Residue replacements in a minibinder against an NAD(P)H-dependent oxidoreductase

The target was the NAD(P)H-dependent oxidoreductase of a Mollicutes bacterium.

Target sequence: MKNIIAISGSLRKDSYNTKVLEEIKKMIDKEVSFEILDISKVPLFNQDIENNENKDIINIKNKIKKADLVVISTPEYNYSFSGVLKNTLDWLSRGEDLVFLDKKVALISASASRFGGVRAQNHLRDVLLCMGANTLYKPEVYIAFAHDVFVDNTINDPRVKKQIINFKDNLLKEIN

Starting binder sequence: GYDGMTPEQFRAQVLDVLAILKGRYDEARRNGVNLEELYDDFLDYILQMESEEAVALFYETFQ

Predicted structure:
Amino acid sequence: MKNIIAISGSLRKDSYNTKVLEEIKKMIDKEVSFEILDISKVPLFNQDIENNENKDIINIKNKIKKADLVVISTPEYNYSFSGVLKNTLDWLSRGEDLVFLDKKVALISASASRFGGVRAQNHLRDVLLCMGANTLYKPEVYIAFAHDVFVDNTINDPRVKKQIINFKDNLLKEIN
Amino acid sequence: GYDGMTPEQFRAQVLDVLAILKGRYDEARRNGVNLEELYDDFLDYILQMESEEAVALFYETFQ
Repeated sequence: MKNIIAISGSLRKDSYNTKVLEEIKKMIDKEVSFEILDISKVPLFNQDIENNENKDIINIKNKIKKADLVVISTPEYNYSFSGVLKNTLDWLSRGEDLVFLDKKVALISASASRFGGVRAQNHLRDVLLCMGANTLYKPEVYIAFAHDVFVDNTINDPRVKKQIINFKDNLLKEIN
Repeated sequence: GYDGMTPEQFRAQVLDVLAILKGRYDEARRNGVNLEELYDDFLDYILQMESEEAVALFYETFQ
């Protein structure tokens, strides 16, 4: 069974970036596993503790290692992706298992602003490049005005829904 | 991000994101990616801004 792991770059309740992943999950066929990881228990990265065993980090690493593709959704804060996402990636970059090396990664972003997270994705691509990921060139999806698009985990904008369907179809193509 | 940009600030922000997208486009070309699909993705994004100026700047950038 093909396996997709998804990471939302936001811990906020009702995050649009979590909602976009939930919408994609609803569209995925039963033959493909799609799991949204819980990163809320990842501690702040600190080199003094990087060699301490942490069940949450170990579990996340194992899931990413087994994944055929990783999807990351991020908000845009101060022209960049979120601190919680950077912190998680810092943990995942340490140790003997380079779980992102050659890993296929698809990016999407949702923002209340009109710019949809273009700058956040740009910074995130640089970090993933450093980690050795195979970050996909397409499709390019930047969801603007997310507060108007998402109502109660439902997409109200047909144009955005089509973009998300196309994004989902590309995920399935890439894991084939 | 914050609403309330002046027309000059909005134009500067649009040019900034277009420069990023153009860089993405040029990198994709160097790697043999289907540019038509990528162009359509970028146009879809710019259309969300609902701005004739943003669309004009997009076409100017991707001539």

Every structure and outcome here reflects a computed view of the interface, with nothing measured in a laboratory.

The first design, p.Gln13Arg with p.Asn34Ala, was predicted to bind far worse than the starting binder, which remained the working design. In the binder's first helix, Gln13 had hydrogen-bonded to target Tyr79 and Arg119. Arginine lost both bonds and put a positive charge beside Arg119. Loop position 34 only grazed the target either way, so Arg13 was the likelier cause.

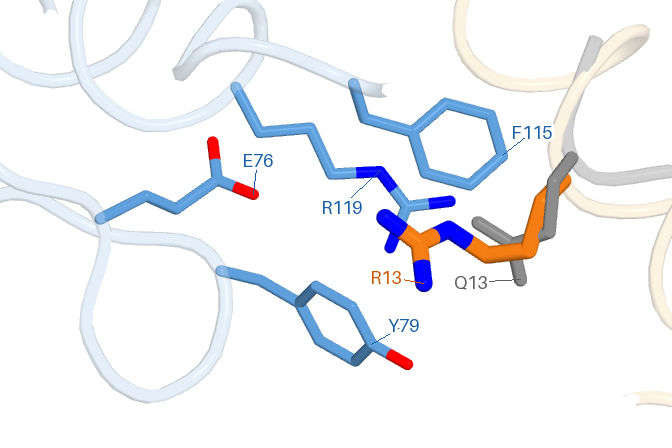
Close-up of p.Gln13Arg, with the old side chain in gray, the new one in orange, and target Glu76, Tyr79, Phe115 and Arg119 in blue. Dashes in these pictures mark polar contacts in a single prediction; a bond that most other predictions lack is treated as absent in the text.

The prediction for p.Val33Ser placed it below the working design. From the binder's loop, Val33 had rested against target Tyr137 and Lys138. The smaller, polar serine held neither, and binder Asn31 also let go of Tyr137, suggesting that valine's nonpolar bulk steadied this region.

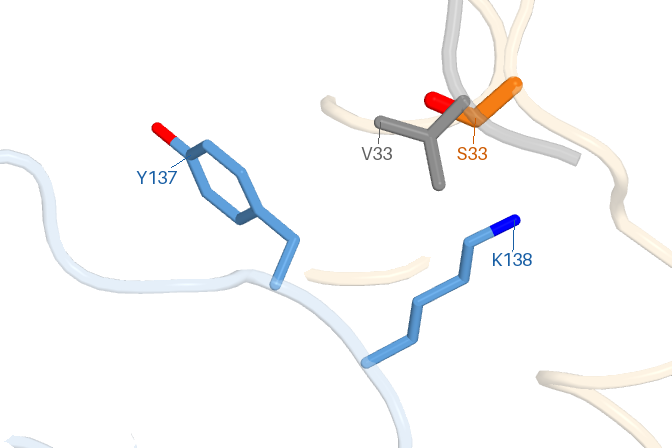
The replacement p.Val33Ser beside target Tyr137 and Lys138.

With p.Glu27Phe and p.Asp44Asn, predicted binding deteriorated. Position 27 in the first helix still lay against target Tyr137, and position 44 in the second still brushed target Gln163. However, binder Asn31 lost its hydrogen bond to Tyr137, and Val33 lost contact with target Lys138, perhaps because the new ring disturbed its neighbors.

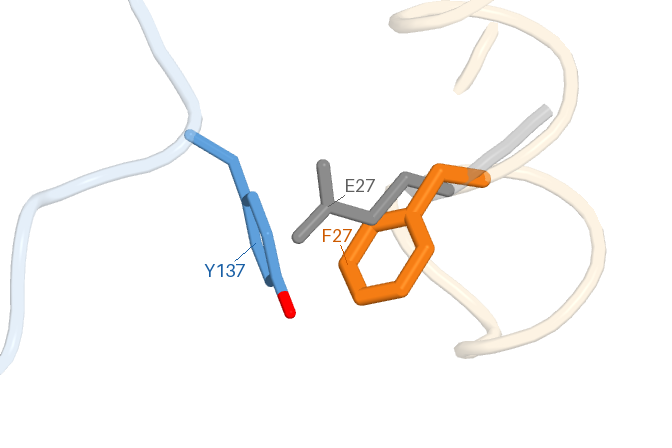
The replacement p.Glu27Phe beside target Tyr137.

Modeling suggested that the binder lost affinity upon p.Gln13Trp. Tryptophan leaned on target Phe115 and Arg119 but made neither of glutamine's hydrogen bonds, while binder Phe10, Val17 and Met49 came away from Phe115. A bulky ring seemed a poor substitute for a well-placed amide.

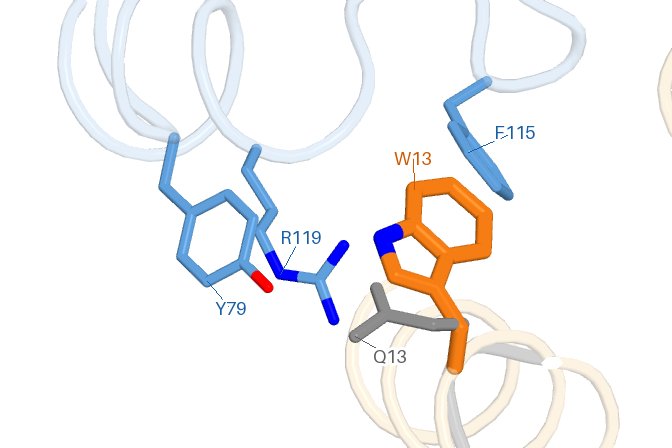
The replacement p.Gln13Trp among target Tyr79, Phe115 and Arg119.

Together, p.Arg24Thr and p.Asp41Met were expected to be detrimental to binding. The original residues had held target Glu140 from separate helices, Arg24 through a salt bridge and Asp41 through a hydrogen bond to its backbone. Threonine scarcely reached it, and methionine lay against target Lys138 and Pro139. Binder Gln48 also lost its bonds to the target backbone. Either replacement could have been responsible.

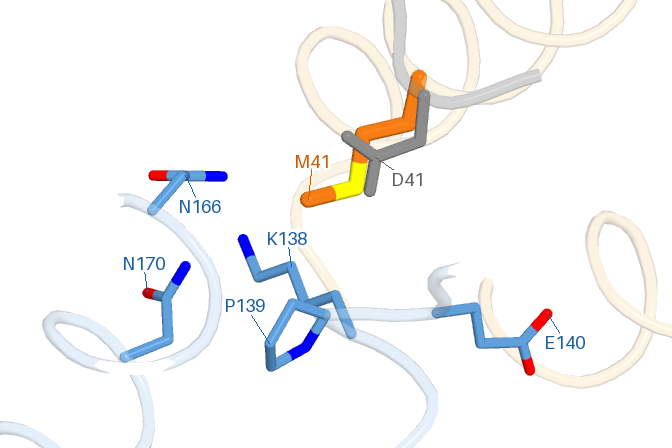
The replacement p.Asp41Met near target Lys138, Pro139 and Glu140.

Computation put p.Glu27Arg with p.Gln48Arg below the working design. Arg27 kept the contact with target Tyr137. In the second helix, Gln48 had hydrogen-bonded to target Gln163 and the backbone of Tyr142 and Ala144. Arginine kept only the Ala144 bond and added a salt bridge to target Asp157, which may have been a poor trade.

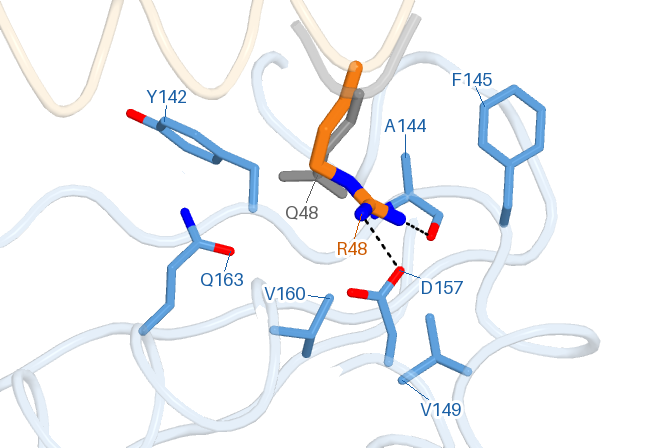
The replacement p.Gln48Arg near target Tyr142, Ala144, Asp157 and Gln163.

With p.Lys22Arg, p.Phe42Tyr and p.Leu43Ala, predicted binding improved, and all three entered the working design. In the second helix, Phe42 had rested against target Glu140. Tyrosine preserved that contact and added a hydrogen bond, as its hydroxyl allows. This plausibly explained the gain, since positions 22 and 43 made no lasting target contact, but it was never tested alone. Binder Gln48 meanwhile lost its bond to the backbone of target Tyr142.

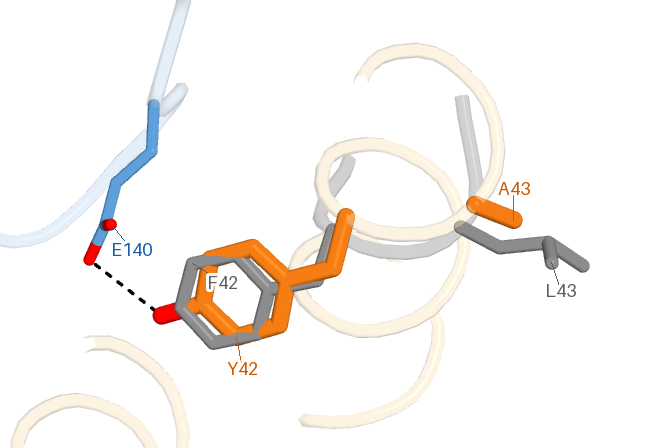
The replacements p.Phe42Tyr and p.Leu43Ala, shown with target Glu140.

Modeling indicated that the binder roughly retained its affinity upon p.Leu47Ala. Both side chains at this second-helix position only skimmed target Arg159, so there was apparently little to lose. The working design kept leucine.

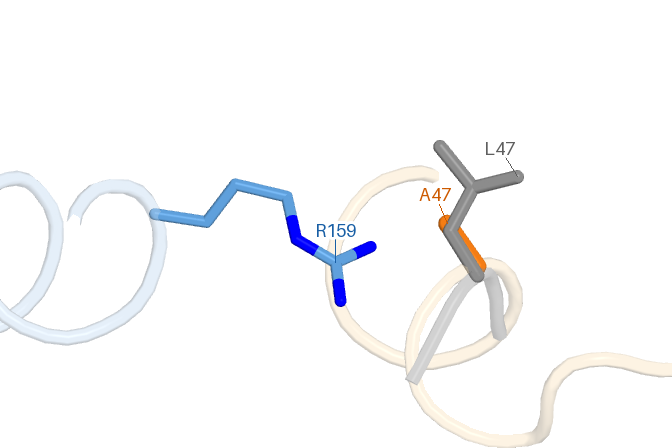
The replacement p.Leu47Ala beside target Arg159.

The pair p.Asn34Asp and p.Tyr45Trp was predicted to benefit binding and was carried forward. Like tyrosine, Trp45 in the second helix hydrogen-bonded to the backbone of target Phe115 and nestled against Phe115, Val118 and Tyr142. Binder Gln48 regained its bond to target Tyr142 and settled against Ala144, while releasing Gln163. The larger ring may have filled the nonpolar patch better, or Asp34 may have been drawn to target Lys138, which it only grazed.

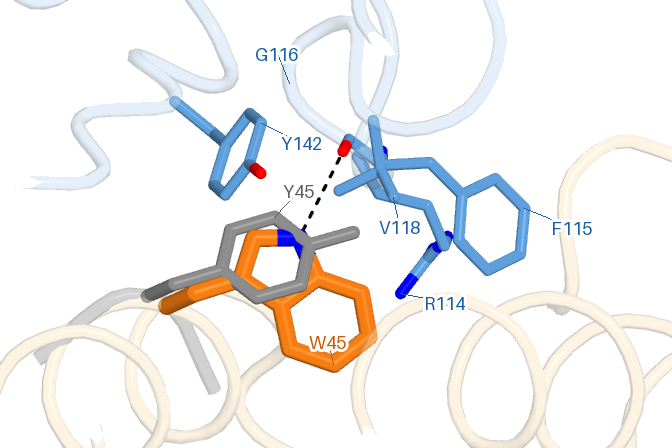
The replacement p.Tyr45Trp among target Phe115, Val118 and Tyr142.

The prediction for p.Asn31His, p.Tyr42Met and p.Met49Trp placed the trio below the working design. His31 preserved the contacts with target Tyr137, and Trp49 in the second helix added contacts with target Arg114. But Met42 no longer engaged target Glu140, and binder Asp41 lost its bond to that residue's backbone. These losses probably outweighed any gain.

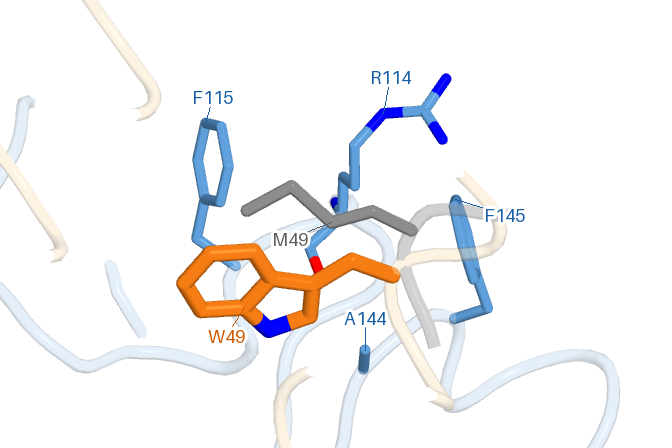
The replacement p.Met49Trp near target Arg114, Phe115, Ala144 and Phe145.

With p.Asp3Glu, p.Tyr42Arg and p.Asp44Gly, computed binding deteriorated sharply. Asp3, in the binder's opening loop, had by now formed a salt bridge to target Arg114, which glutamate did not keep. Arg42 formed a salt bridge to target Glu140 but lacked the ring's packing. Gly44 largely lost touch with target Gln163 and may also have loosened the helix. The three effects could not be separated.

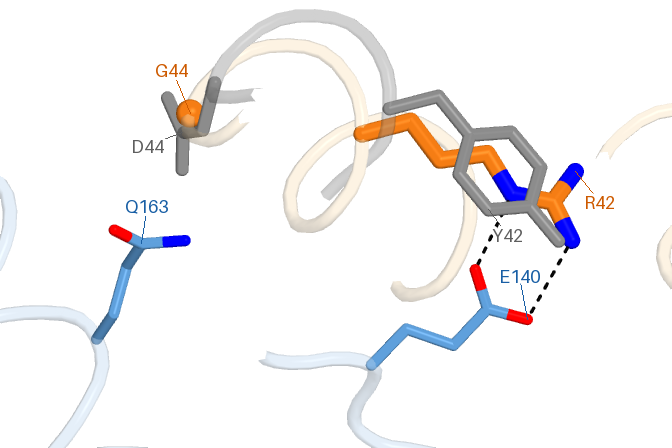
The replacements p.Tyr42Arg and p.Asp44Gly, shown with target Glu140 and Gln163.

Modeling suggested a large loss of affinity upon p.Gln13Trp with p.Gln48Ser. Tryptophan again gave up the hydrogen bonds to target Tyr79 and Arg119, and serine appeared too short to bond with the backbone of target Tyr142 and Ala144. Each helix thus lost a polar attachment.

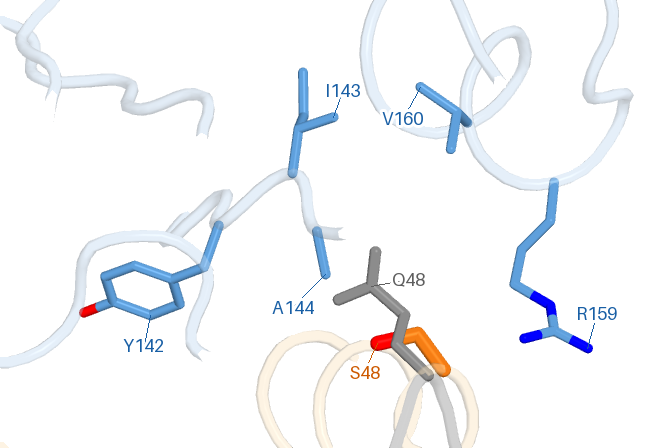
The replacement p.Gln48Ser near target Tyr142, Ala144 and Arg159.

On its own, p.Asn31Asp was expected to be detrimental to binding. At this first-helix position, aspartate kept both the hydrogen bond and the packing with target Tyr137. Elsewhere, binder Ala28 gained contact with Tyr137 and Asp44 slipped from target Gln163. The contacts did not clearly explain the decline.

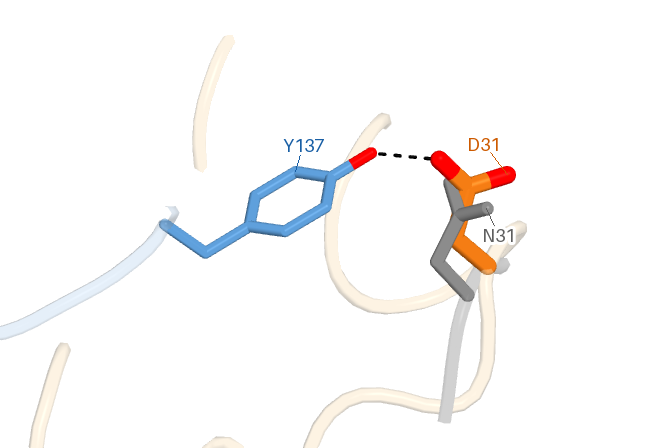
The replacement p.Asn31Asp beside target Tyr137.

Computation placed p.Val17Leu above the working design, and the replacement was kept. Leucine, in the first helix, met the same target residues as valine: Phe115, Val118 and Arg119. Its extra carbon may have given a snugger fit, though the contacts alone did not show why it helped. Indeed, binder Ile20 lost contact with target Arg119, and Trp45 stopped packing against target Phe115.

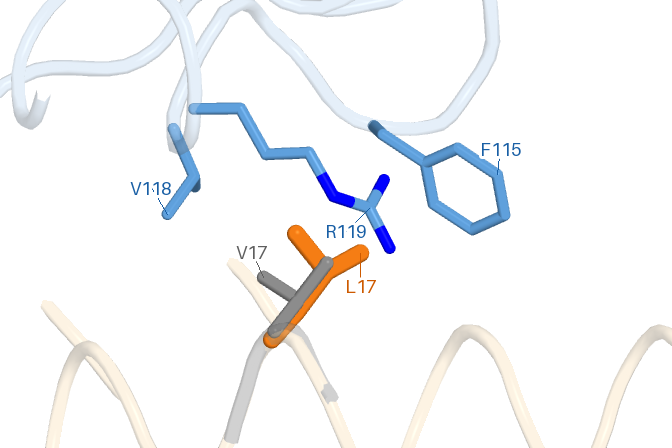
The replacement p.Val17Leu among target Phe115, Val118 and Arg119.

With p.Leu21Tyr, predicted binding fell steeply. One helical turn beyond Leu17, Leu21 had sat against target Val118 and Tyr142. Tyrosine kept only Tyr142, and binder Ile20 also parted from Val118. The rigid, polar-tipped ring probably did not fit this nonpolar site.

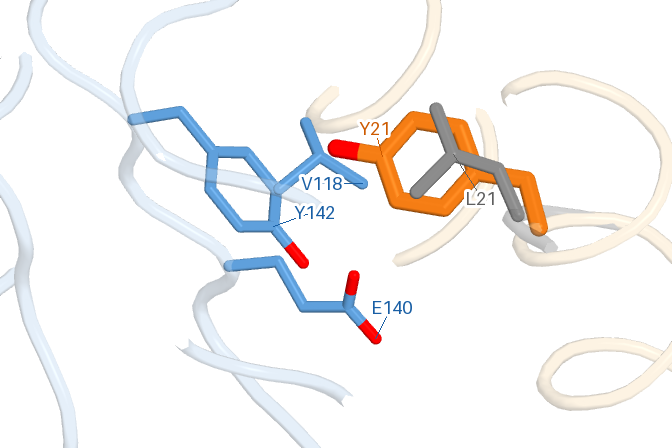
The replacement p.Leu21Tyr among target Val118, Glu140 and Tyr142.

Modeling indicated that the binder lost much affinity upon p.Asp3Tyr, p.Arg24Asn and p.Asn31Trp. The old side chains had formed salt bridges to target Arg114 and Glu140 and a hydrogen bond to target Tyr137, respectively. None of the new ones held a stable contact, and the whole binder shifted, so no single replacement could be blamed.

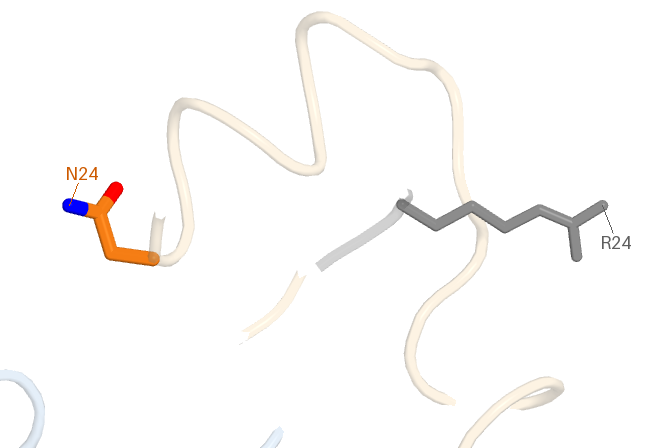
The replacement p.Arg24Asn, with the earlier binder overlaid on the new pose.

The replacement p.Asp44Ser was predicted to be about neutral for binding and was not adopted. Aspartate had rested on target Gln163, whereas serine only brushed it and Arg159, implying that this contact contributed little.

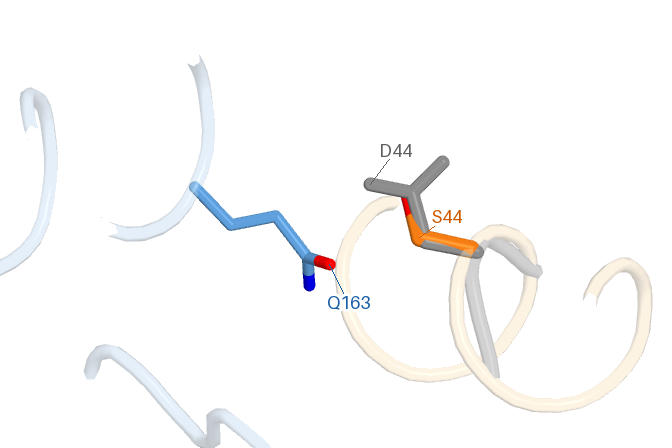
The replacement p.Asp44Ser beside target Gln163.

The prediction for p.Arg24His, p.Asp44Ala and p.Met49Phe put them about level with the working design, which stayed unchanged. His24 traded the salt bridge to target Glu140 for hydrogen bonds to Glu140 and Asn122, and removed a like charge from beside target Arg125. Ala44 hardly reached target Gln163, while Phe49 still lay against target Arg114 and Phe115 but lost a backbone hydrogen bond. Gains and losses may have canceled.

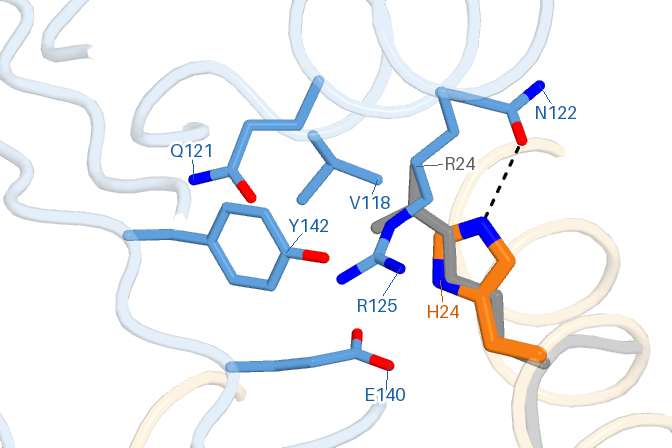
The replacement p.Arg24His near target Asn122, Arg125 and Glu140.

The best design overall carried p.Val17Leu, p.Lys22Arg, p.Asn34Asp, p.Phe42Tyr, p.Leu43Ala and p.Tyr45Trp. It was predicted to bind far better than the starting binder, and its interface was modeled with confidence.

Final binder sequence: GYDGMTPEQFRAQVLDLLAILRGRYDEARRNGVDLEELYDDYADWILQMESEEAVALFYETFQ

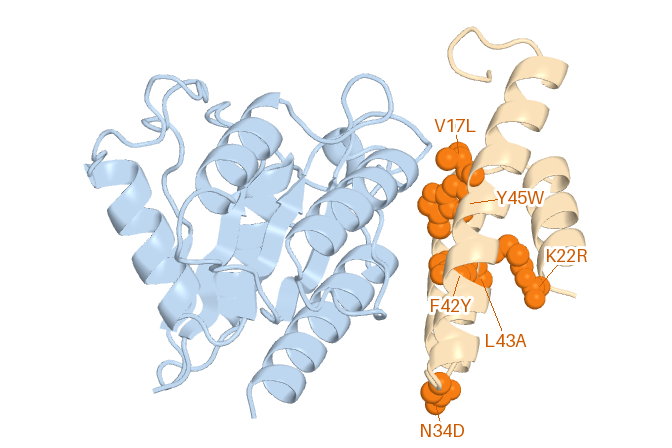
The whole final complex, with the target in pale blue, the binder in pale orange and the side chains that differ from the start as orange spheres.

The predictions favored a nonpolar center over target Phe115, Val118 and Tyr142, built from binder Leu17, Leu21 and a large aromatic residue at 45. Of the retained replacements, only Leu17 was shown to help alone. Around that center, they favored glutamine at 13 for target Tyr79 and Arg119, glutamine at 48 for the backbone of target Tyr142 and Ala144, and a neutral Asn31 with a nonpolar Val33 against target Tyr137. Target Glu140 appeared best served by binder Tyr42, Asp41 and a side chain at 24 able to bond with it, either arginine or possibly histidine. Binder Asp3 supplied a partner for target Arg114, while positions 44 and 47 tolerated serine and alanine, respectively.

The predictions disfavored bulky rings at binder positions 13 and 21, aspartate at 31 and serine at 33. Less directly, through combined replacements, they also disfavored a positive charge beside target Arg119, giving up the ring at binder position 42, and losing the hydrogen bonds of Gln48 or the hold on target Glu140.